# A nanobody interface with an *Acinetobacter* RidA family protein

## The starting complex

The starting design was a 112-residue nanobody (VHH) that sat against a RidA family protein from an unclassified *Acinetobacter*, using both its CDR loops and its framework. Every structure and every effect on binding reported here came from computation rather than experiment.

Target sequence: MTNLILNNTKNCPPPGGHYSHSCTAGHLIFISGQLPVTKEGLKLNNASFEEQTKQVLLNLDESLIGAGTTREMLVHVRVYVTNINQWSIFNDLYSKWLGEHRPARAVAAVSELHYGCSIEIEAVATI

Starting nanobody: EVQLVESGGGLVQAGGSLRLSCVASGITIRNLAMAWYRQPPGNERDWVATIKGERLVYADSVKGRFTVSRDNAKNTLYLQMNSLEPEDTATYYCWDFDNEIWGQGTLVTVSS

Folding the sequences together gives this model.
Amino acid sequence: MTNLILNNTKNCPPPGGHYSHSCTAGHLIFISGQLPVTKEGLKLNNASFEEQTKQVLLNLDESLIGAGTTREMLVHVRVYVTNINQWSIFNDLYSKWLGEHRPARAVAAVSELHYGCSIEIEAVATI
Amino acid sequence: EVQLVESGGGLVQAGGSLRLSCVASGITIRNLAMAWYRQPPGNERDWVATIKGERLVYADSVKGRFTVSRDNAKNTLYLQMNSLEPEDTATYYCWDFDNEIWGQGTLVTVSS
Repeated sequence: MTNLILNNTKNCPPPGGHYSHSCTAGHLIFISGQLPVTKEGLKLNNASFEEQTKQVLLNLDESLIGAGTTREMLVHVRVYVTNINQWSIFNDLYSKWLGEHRPARAVAAVSELHYGCSIEIEAVATI
Repeated sequence: EVQLVESGGGLVQAGGSLRLSCVASGITIRNLAMAWYRQPPGNERDWVATIKGERLVYADSVKGRFTVSRDNAKNTLYLQMNSLEPEDTATYYCWDFDNEIWGQGTLVTVSS
């Protein structure tokens, strides 16, 4: 019998593949990659980078809440962008969203993201 | 043997209240991170509330209606459920994050 808890929430888009919104192992919560897709399933791939980032941060919030934690408990945040020149726009939105908490972080460019989106975030949090 | 045993479930009319208990044996819950989960009929187990130290976190669907508390002297975790709705119908489980154990569950049925 596994001690893993698979978490899903109706406040995020249903998983689009073979994954859950998050998985809890002990005190750590592993959050699946969040794309700029609304809970109704609308892909924001044609929206501005700023709009896409706000939607991903919203989805990250909802995934954290659905797993029983909050953004103040983030441990590690991995950010994938398709254009690294937008790093400063990301960082401004991210820092305002997170406030004083400064978890471990990586931001890297990738060739492309699913649905032609500009940003994806995966994360680890604690309870 | 380490056990968590839930009780207090039952049939209640919409708008009513119930208090669930989760009594621990074989461990002391004083400083443990613990949670309540629920499994509606035919659905997956959903998170309800977590207590860790003085930190209390609630699912949006239950905020303002449910309250988690801990009685260290009785080694018991509580879930006070007010303003119950038919959508709250589920088997409720307590979970211990530190020892990674589930209780057996207690059924709550909310009739309209």

Numbering ran sequentially along each chain and followed no antibody scheme. The target presented strand residues Asn3 through Asn7 only in part as regular structure: Ile5 and Asn7 lay in a strand, while Asn3 lay in a loop. The site also included Thr24 and the loop at Gly26 and His27, a helix leading into the loop from Gly68 to Met73, and Ile127 at the end of the chain.

The binder's Tyr37, Trp95 and Trp102 gathered around target Ile5, and its Ala33, Lys52 and Phe97 around Ile127. Lys52 also hydrogen-bonded to the Ile127 backbone, while Phe97 reached Thr24. Binder Trp47 lay against Gly68, and Arg55, Asp98 and Glu100 formed hydrogen bonds to target Thr70, His27 and Asn3, respectively. Binder Asp60 sat near the similarly charged target Glu62. Each trial was compared with the incumbent, the best design up to that point.

## The Ile127 region and the Asn3 edge

In the first trial, the model suggested that A33Q/T50L/E100D left affinity far lower than before. Binder Ala33 in CDR1 had rested on Ile127, Thr50 in CDR2 had grazed Gly68, and Glu100 in CDR3 had bonded to Asn3. The variant could not be placed reliably on the target. Crowding by glutamine or leucine was plausible, but the mutations could not be judged separately, and the starting design remained the incumbent.

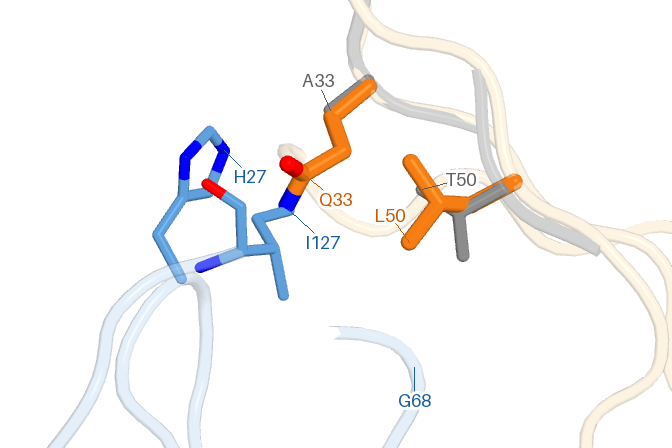
A33Q and T50L are laid onto the earlier pose near His27, Gly68 and Ile127, with old side chains gray, new ones orange and target residues blue. The close-ups each come from a single predicted structure, whose polar contacts are dashed; a bond that most other predictions lack is treated as absent in the text.

Checked in silico, F97Y/E100S looked about as good a binder as the incumbent. In CDR3, Tyr97 covered target Thr24 and Ile127 as phenylalanine had, consistent with their shared ring. Ser100 still lay against Asn3, now hydrogen-bonding through its own backbone. With the contacts largely conserved and no gain, neither mutation was kept.

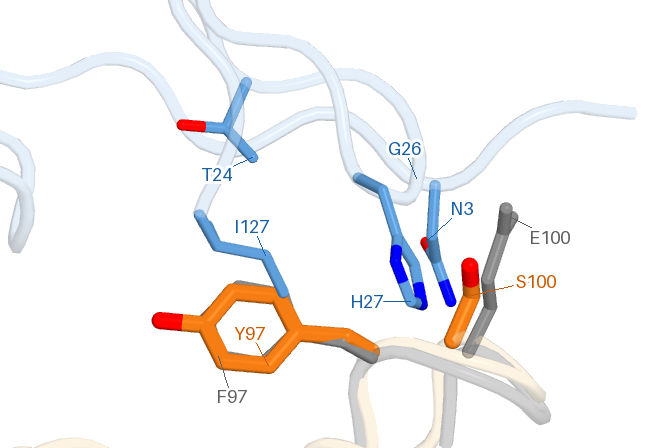
F97Y and E100S are shown with target Asn3, Thr24, Gly26, His27 and Ile127.

One would have expected the A33P/E100S variant to bind more tightly than the incumbent. Pro33 preserved the contact with target Ile127, and Ser100 again used its backbone to bond to Asn3. Binder Asp60 also ceased to lie near target Glu62, which may have relieved repulsion. Proline could have stiffened CDR1 while offering a compact nonpolar surface, although this trial did not isolate its contribution. Both mutations were carried forward.

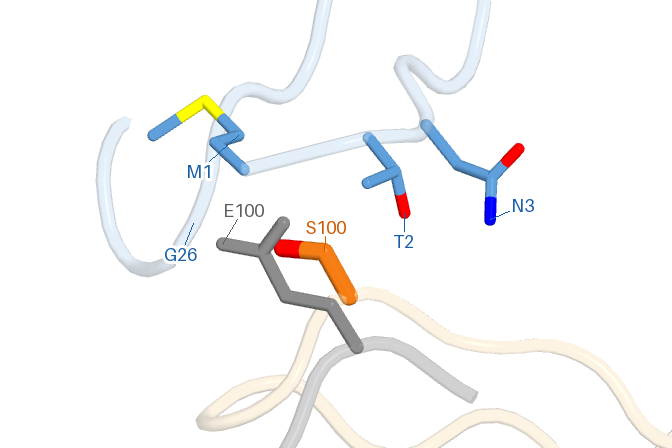
E100S is shown beside target Met1, Thr2, Asn3 and Gly26.

Within the binder, the R55G/F97H change was predicted to decrease affinity sharply. Arg55 in CDR2 had by then only brushed target Thr69, Thr70, Met73 and Ile127, and glycine made no lasting contact. His97 retained Ile127 and gained a hydrogen bond to the Gly26 backbone, but let go of Thr24. The new bond evidently did not offset the combined cost of a smaller, more polar ring and a more flexible CDR2. The pair was discarded.

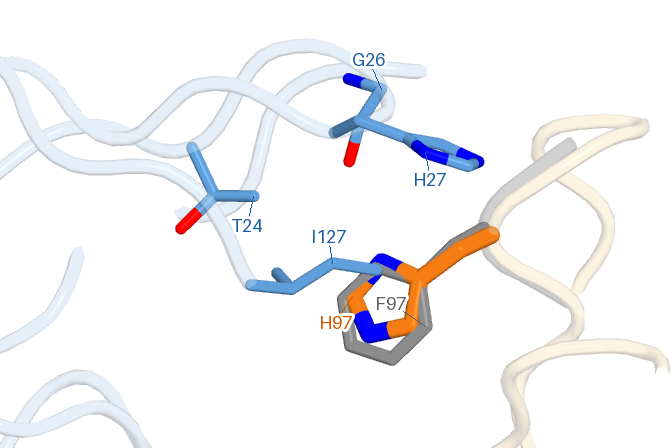
F97H is shown with target Thr24, Gly26, His27 and Ile127.

## The Gly68 loop and the CDR3 face

Predicted binding after V57L was stronger. Valine at this CDR2 position had made no consistent contact, whereas leucine lightly touched target Gly68 and Thr69. Its extra reach probably brought nonpolar surface to a loop that valine had fallen short of. As the only mutation in the trial, it could be credited with the gain, and it joined the incumbent.

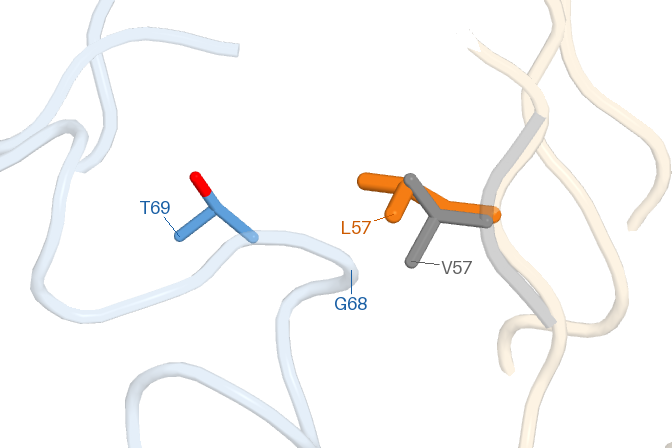
V57L is shown beside target Gly68 and Thr69.

The main finding for W95L/F97Q was that it greatly weakened the modelled interaction. Binder Trp95 had covered target Asn3 and Ile5, and Phe97 had covered Thr24 and Ile127. With both CDR3 rings replaced, no dependable binding arrangement emerged. Leucine and glutamine presumably could not supply the same broad, flat surfaces, and the variant was set aside.

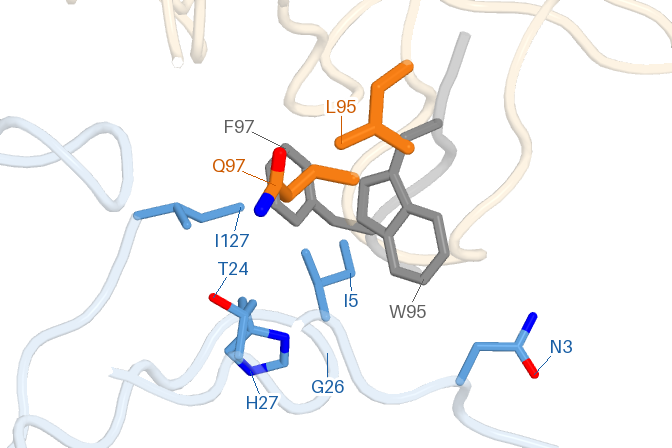
W95L and F97Q are shown with target Asn3, Ile5, Thr24, Gly26, His27 and Ile127.

The model suggested that R55G/D98Y left affinity well below that of the incumbent. Binder Arg55 gave up a faint contact with Met73, and the hydrogen bond from Asp98 to target His27 disappeared, with neither replacement engaging the target steadily. A short carboxylate probably suited the histidine better than a bulky ring did. However, R55G had now appeared in two heavy losses and might itself have been responsible. Neither mutation was retained.

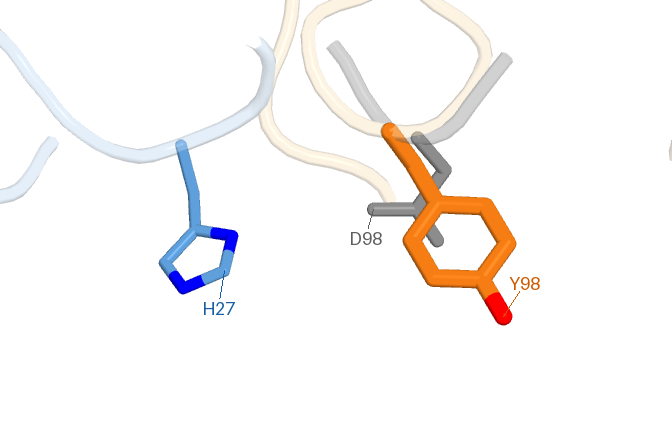
D98Y is shown next to target His27.

Checked in silico, L32I/L56I/F97Y looked like a better binder. Positions 32 in CDR1 and 56 in CDR2 made no regular target contact before or after, and Tyr97 kept Thr24 and Ile127. The gains appeared elsewhere: binder Tyr37 hydrogen-bonded to Asn7, Trp47 packed against the helical Ile65, and Leu57 settled onto Thr69. The β-branched isoleucines may have adjusted the loops and hence the seating of the nanobody, but no single mutation could be credited. All three entered the incumbent.

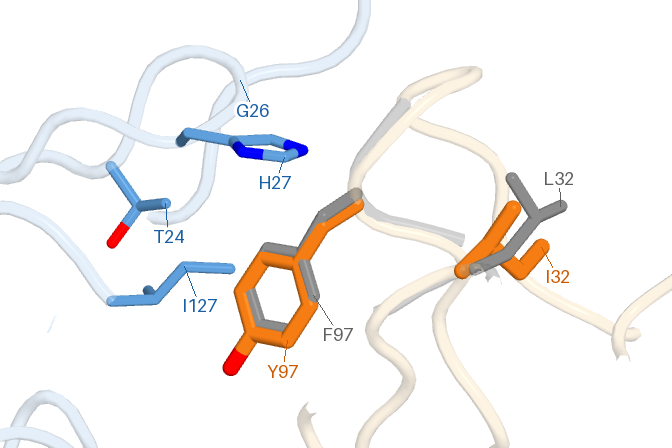
F97Y and L32I are shown with target Thr24, Gly26, His27 and Ile127.

One would have expected the W95Q/S100L variant to bind far more weakly than this new incumbent. Binder Trp95 had lain across target Asn3 and Ile5, while Ser100 had bonded to Asn3 through its backbone. The variant yielded no trustworthy complex and was dropped. Glutamine was probably a poor partner for the nonpolar Ile5, although leucine at the polar edge could also have contributed.

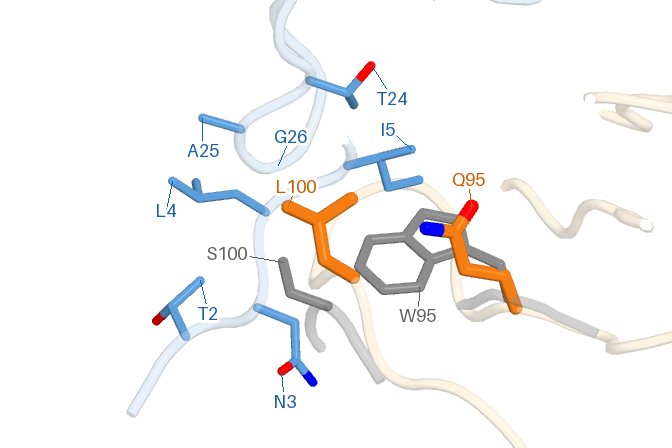
W95Q and S100L are laid onto the earlier pose near target Asn3, Ile5, Thr24 and Gly26.

Within the binder, the S100E change decreased computed affinity. The restored glutamate lay against target Gly26, and the backbone bond to Asn3 was lost. Binder Pro33 also lost His27, Tyr37 lost Asn7, and Tyr97 lost Thr24, while Asp60 again approached target Glu62. This single reversion thus supported serine over glutamate, perhaps because the longer, charged side chain disturbed the seating of the whole binder. Ser100 stayed.

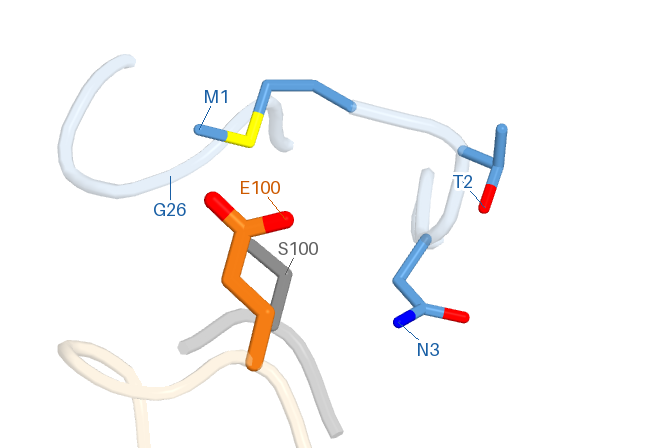
S100E is shown with target Met1, Thr2, Asn3 and Gly26.

## CDR2 and the surface around Ile127

Predicted binding after T50D was much weaker. Binder Thr50 had only skimmed target Gly68, yet with aspartate the model found no convincing placement. That slight contact did not explain so large an effect. One possibility was that the carboxylate became partly buried beside a glycine that offered no countercharge. Threonine was retained.

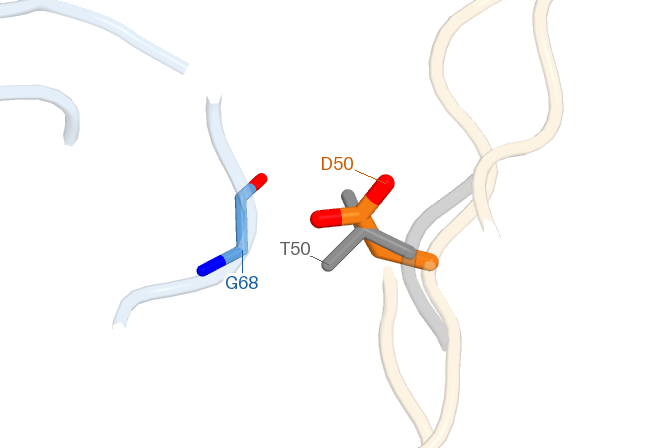
T50D is laid onto the earlier pose beside target Gly68.

The notable point about P33G/Y97R was that it severely weakened the predicted interaction. Binder Pro33 had packed against His27 and Ile127, and Tyr97 against Thr24 and Ile127, so both mutations altered the cover over the same target isoleucine. The resulting complex was too uncertain to interpret. Glycine removed bulk and rigidity while arginine added charge, and either could have been costly. The incumbent stood.

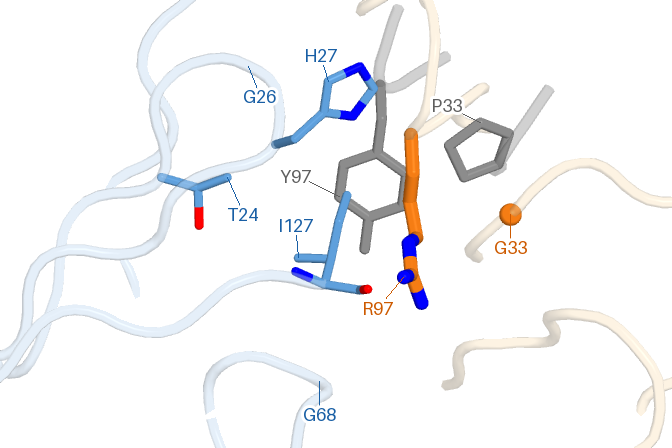
P33G and Y97R are shown with target Thr24, Gly26, His27, Gly68 and Ile127.

The model suggested that K52M left affinity lower than before. Methionine at this CDR2 position still packed on target Ile127 but could not reproduce the lysine's hydrogen bond to its backbone. Lysine therefore seemed to serve twice, with its aliphatic stem against the isoleucine and its amino group as a donor. Lys52 was kept.

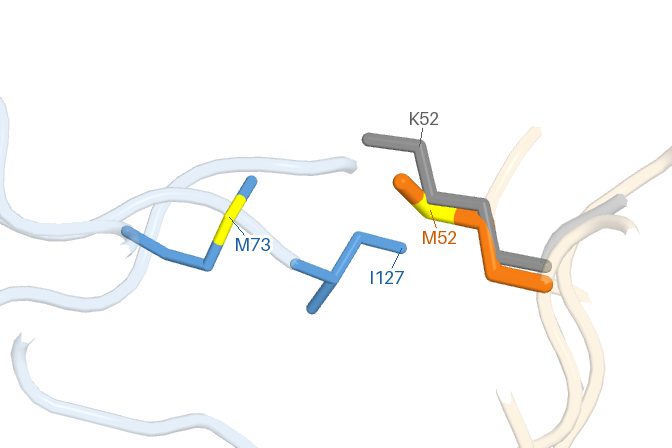
K52M is shown with target Met73 and Ile127.

Checked in silico, Y97K looked like a far poorer binder. Tyrosine had spanned target Thr24 and Ile127, and its replacement alone was enough to leave the binder without a reliable position. A flexible, charged chain apparently could not stand in for a ring on this largely nonpolar patch, a reading consistent with the earlier glutamine and arginine variants. Tyr97 remained.

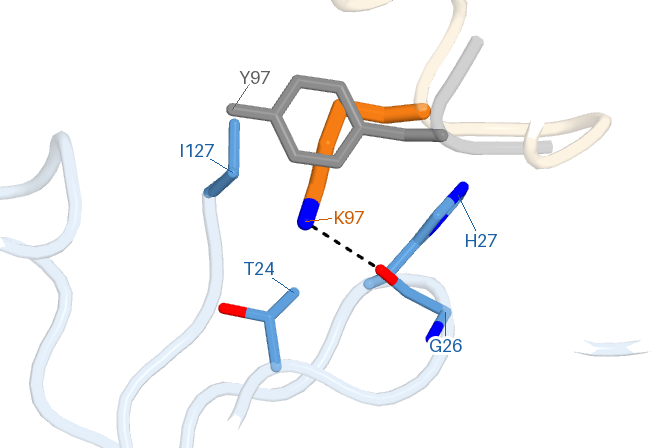
Y97K is shown with target Thr24, Gly26, His27 and Ile127.

## Contacts across the CDR loops

One would have expected the L57F/W95F/Y97E variant to bind much more weakly than the incumbent. The original binder residues had rested on the target at Thr69 and Thr70 (Leu57), Asn3 and Ile5 (Trp95), and Thr24 and Ile127 (Tyr97). No credible complex was obtained, and the variant was rejected. Because another charge at position 97 might have sufficed to cause the loss, the trial said little about either phenylalanine.

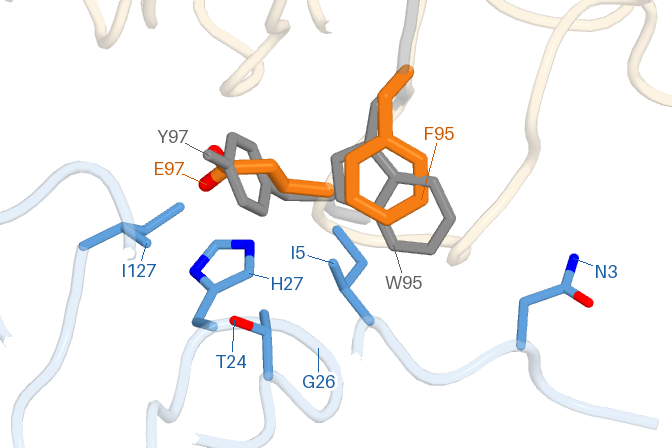
W95F and Y97E are laid onto the earlier pose near target Asn3, Ile5, Thr24 and Ile127.

Within the binder, the P33Y/S100R change was computed to decrease affinity steeply. It put large side chains where Pro33 had fitted against target His27 and Ile127 and where Ser100 had bonded to Asn3. The model could not settle on a binding mode. Crowding at either site was a reasonable but unconfirmed explanation, and neither mutation was adopted.

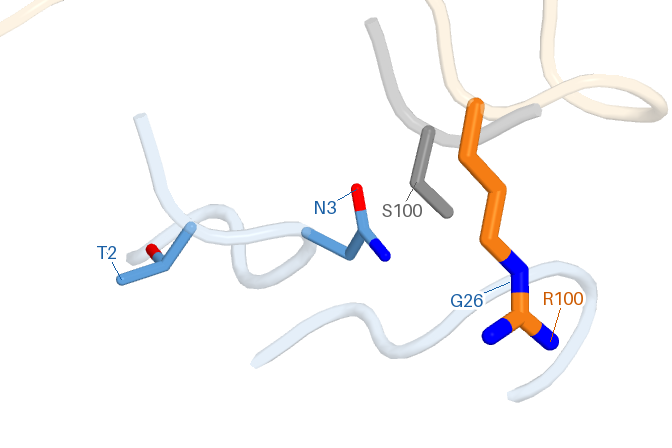
S100R is shown beside target Thr2, Asn3 and Gly26.

Predicted binding after P33A/L57V/S100E, which restored three starting residues, was far weaker. Binder Ala33 only brushed His27 and Ile127, and Val57 only brushed Thr70. Glu100 lay against target Thr2 and hydrogen-bonded with Asn3, but Tyr37 lost Asn7 and Tyr97 lost Thr24, as in the single glutamate reversion. Local bonding at position 100 apparently could not make up for looser packing elsewhere. The reversions were not kept.

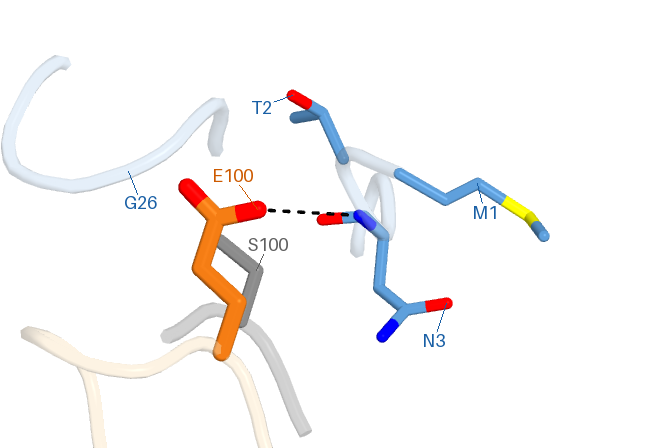
S100E is shown with target Met1, Thr2, Asn3 and Gly26.

The central result for L57I/D98G/S100G was that it greatly weakened the modelled interaction. Binder Ile57 packed on target Gly68 and Thr69, whereas leucine had covered Thr69 and Thr70. Gly98 lost the hydrogen bond to His27, keeping only a glancing contact, while Gly100 still bonded to Asn3 through its backbone. The missing aspartate, a more flexible CDR3 and the shifted packing were all possible causes. The incumbent was unchanged.

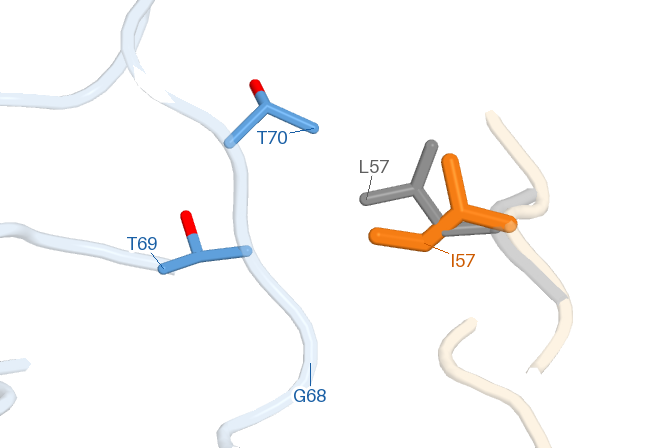
L57I is shown with target Gly68, Thr69 and Thr70.

## The resulting interface

The best design overall was the incumbent established in the eighth trial, carrying L32I/A33P/L56I/V57L/F97Y/E100S. It was predicted to bind far better than the starting nanobody, and its interface was modelled with confidence. That interface also included a hydrogen bond from framework Glu44 to target Asn8.

Final nanobody: EVQLVESGGGLVQAGGSLRLSCVASGITIRNIPMAWYRQPPGNERDWVATIKGERILYADSVKGRFTVSRDNAKNTLYLQMNSLEPEDTATYYCWDYDNSIWGQGTLVTVSS

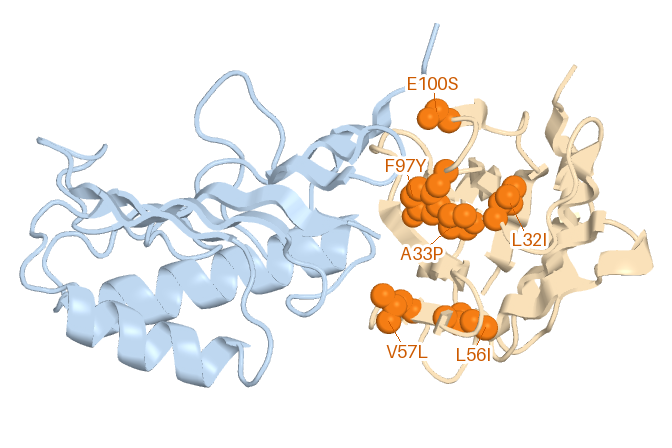
The whole final complex is shown with the target pale blue, the binder pale orange and the side chains that differ from the start as orange spheres.

The predictions favored close packing around two target isoleucines. At Ile127, they favored phenylalanine or tyrosine at binder position 97, which also reached Thr24, a compact proline at 33, and a lysine at 52 able to bond to the target backbone. At Ile5, they favored keeping Trp95, although it was never replaced alone, beside the untested Tyr37 and Trp102. Along the target helix and the following loop, the preferred design placed Trp47 against Ile65 and Gly68, and Leu57 against Thr69 and Thr70.

At the polar edges, the predictions favored a small serine at binder position 100 beside target Asn3 and, less certainly, Asp98 opposite His27. They argued most directly against lysine at 97, aspartate at 50, glutamate at 100 and the loss of the hydrogen-bond donor at 52. On the weaker evidence of combined mutations, they also discouraged other charged or nonaromatic residues at 97, bulky residues at 33 or 100, and glycine at 33, 55, 98 or 100.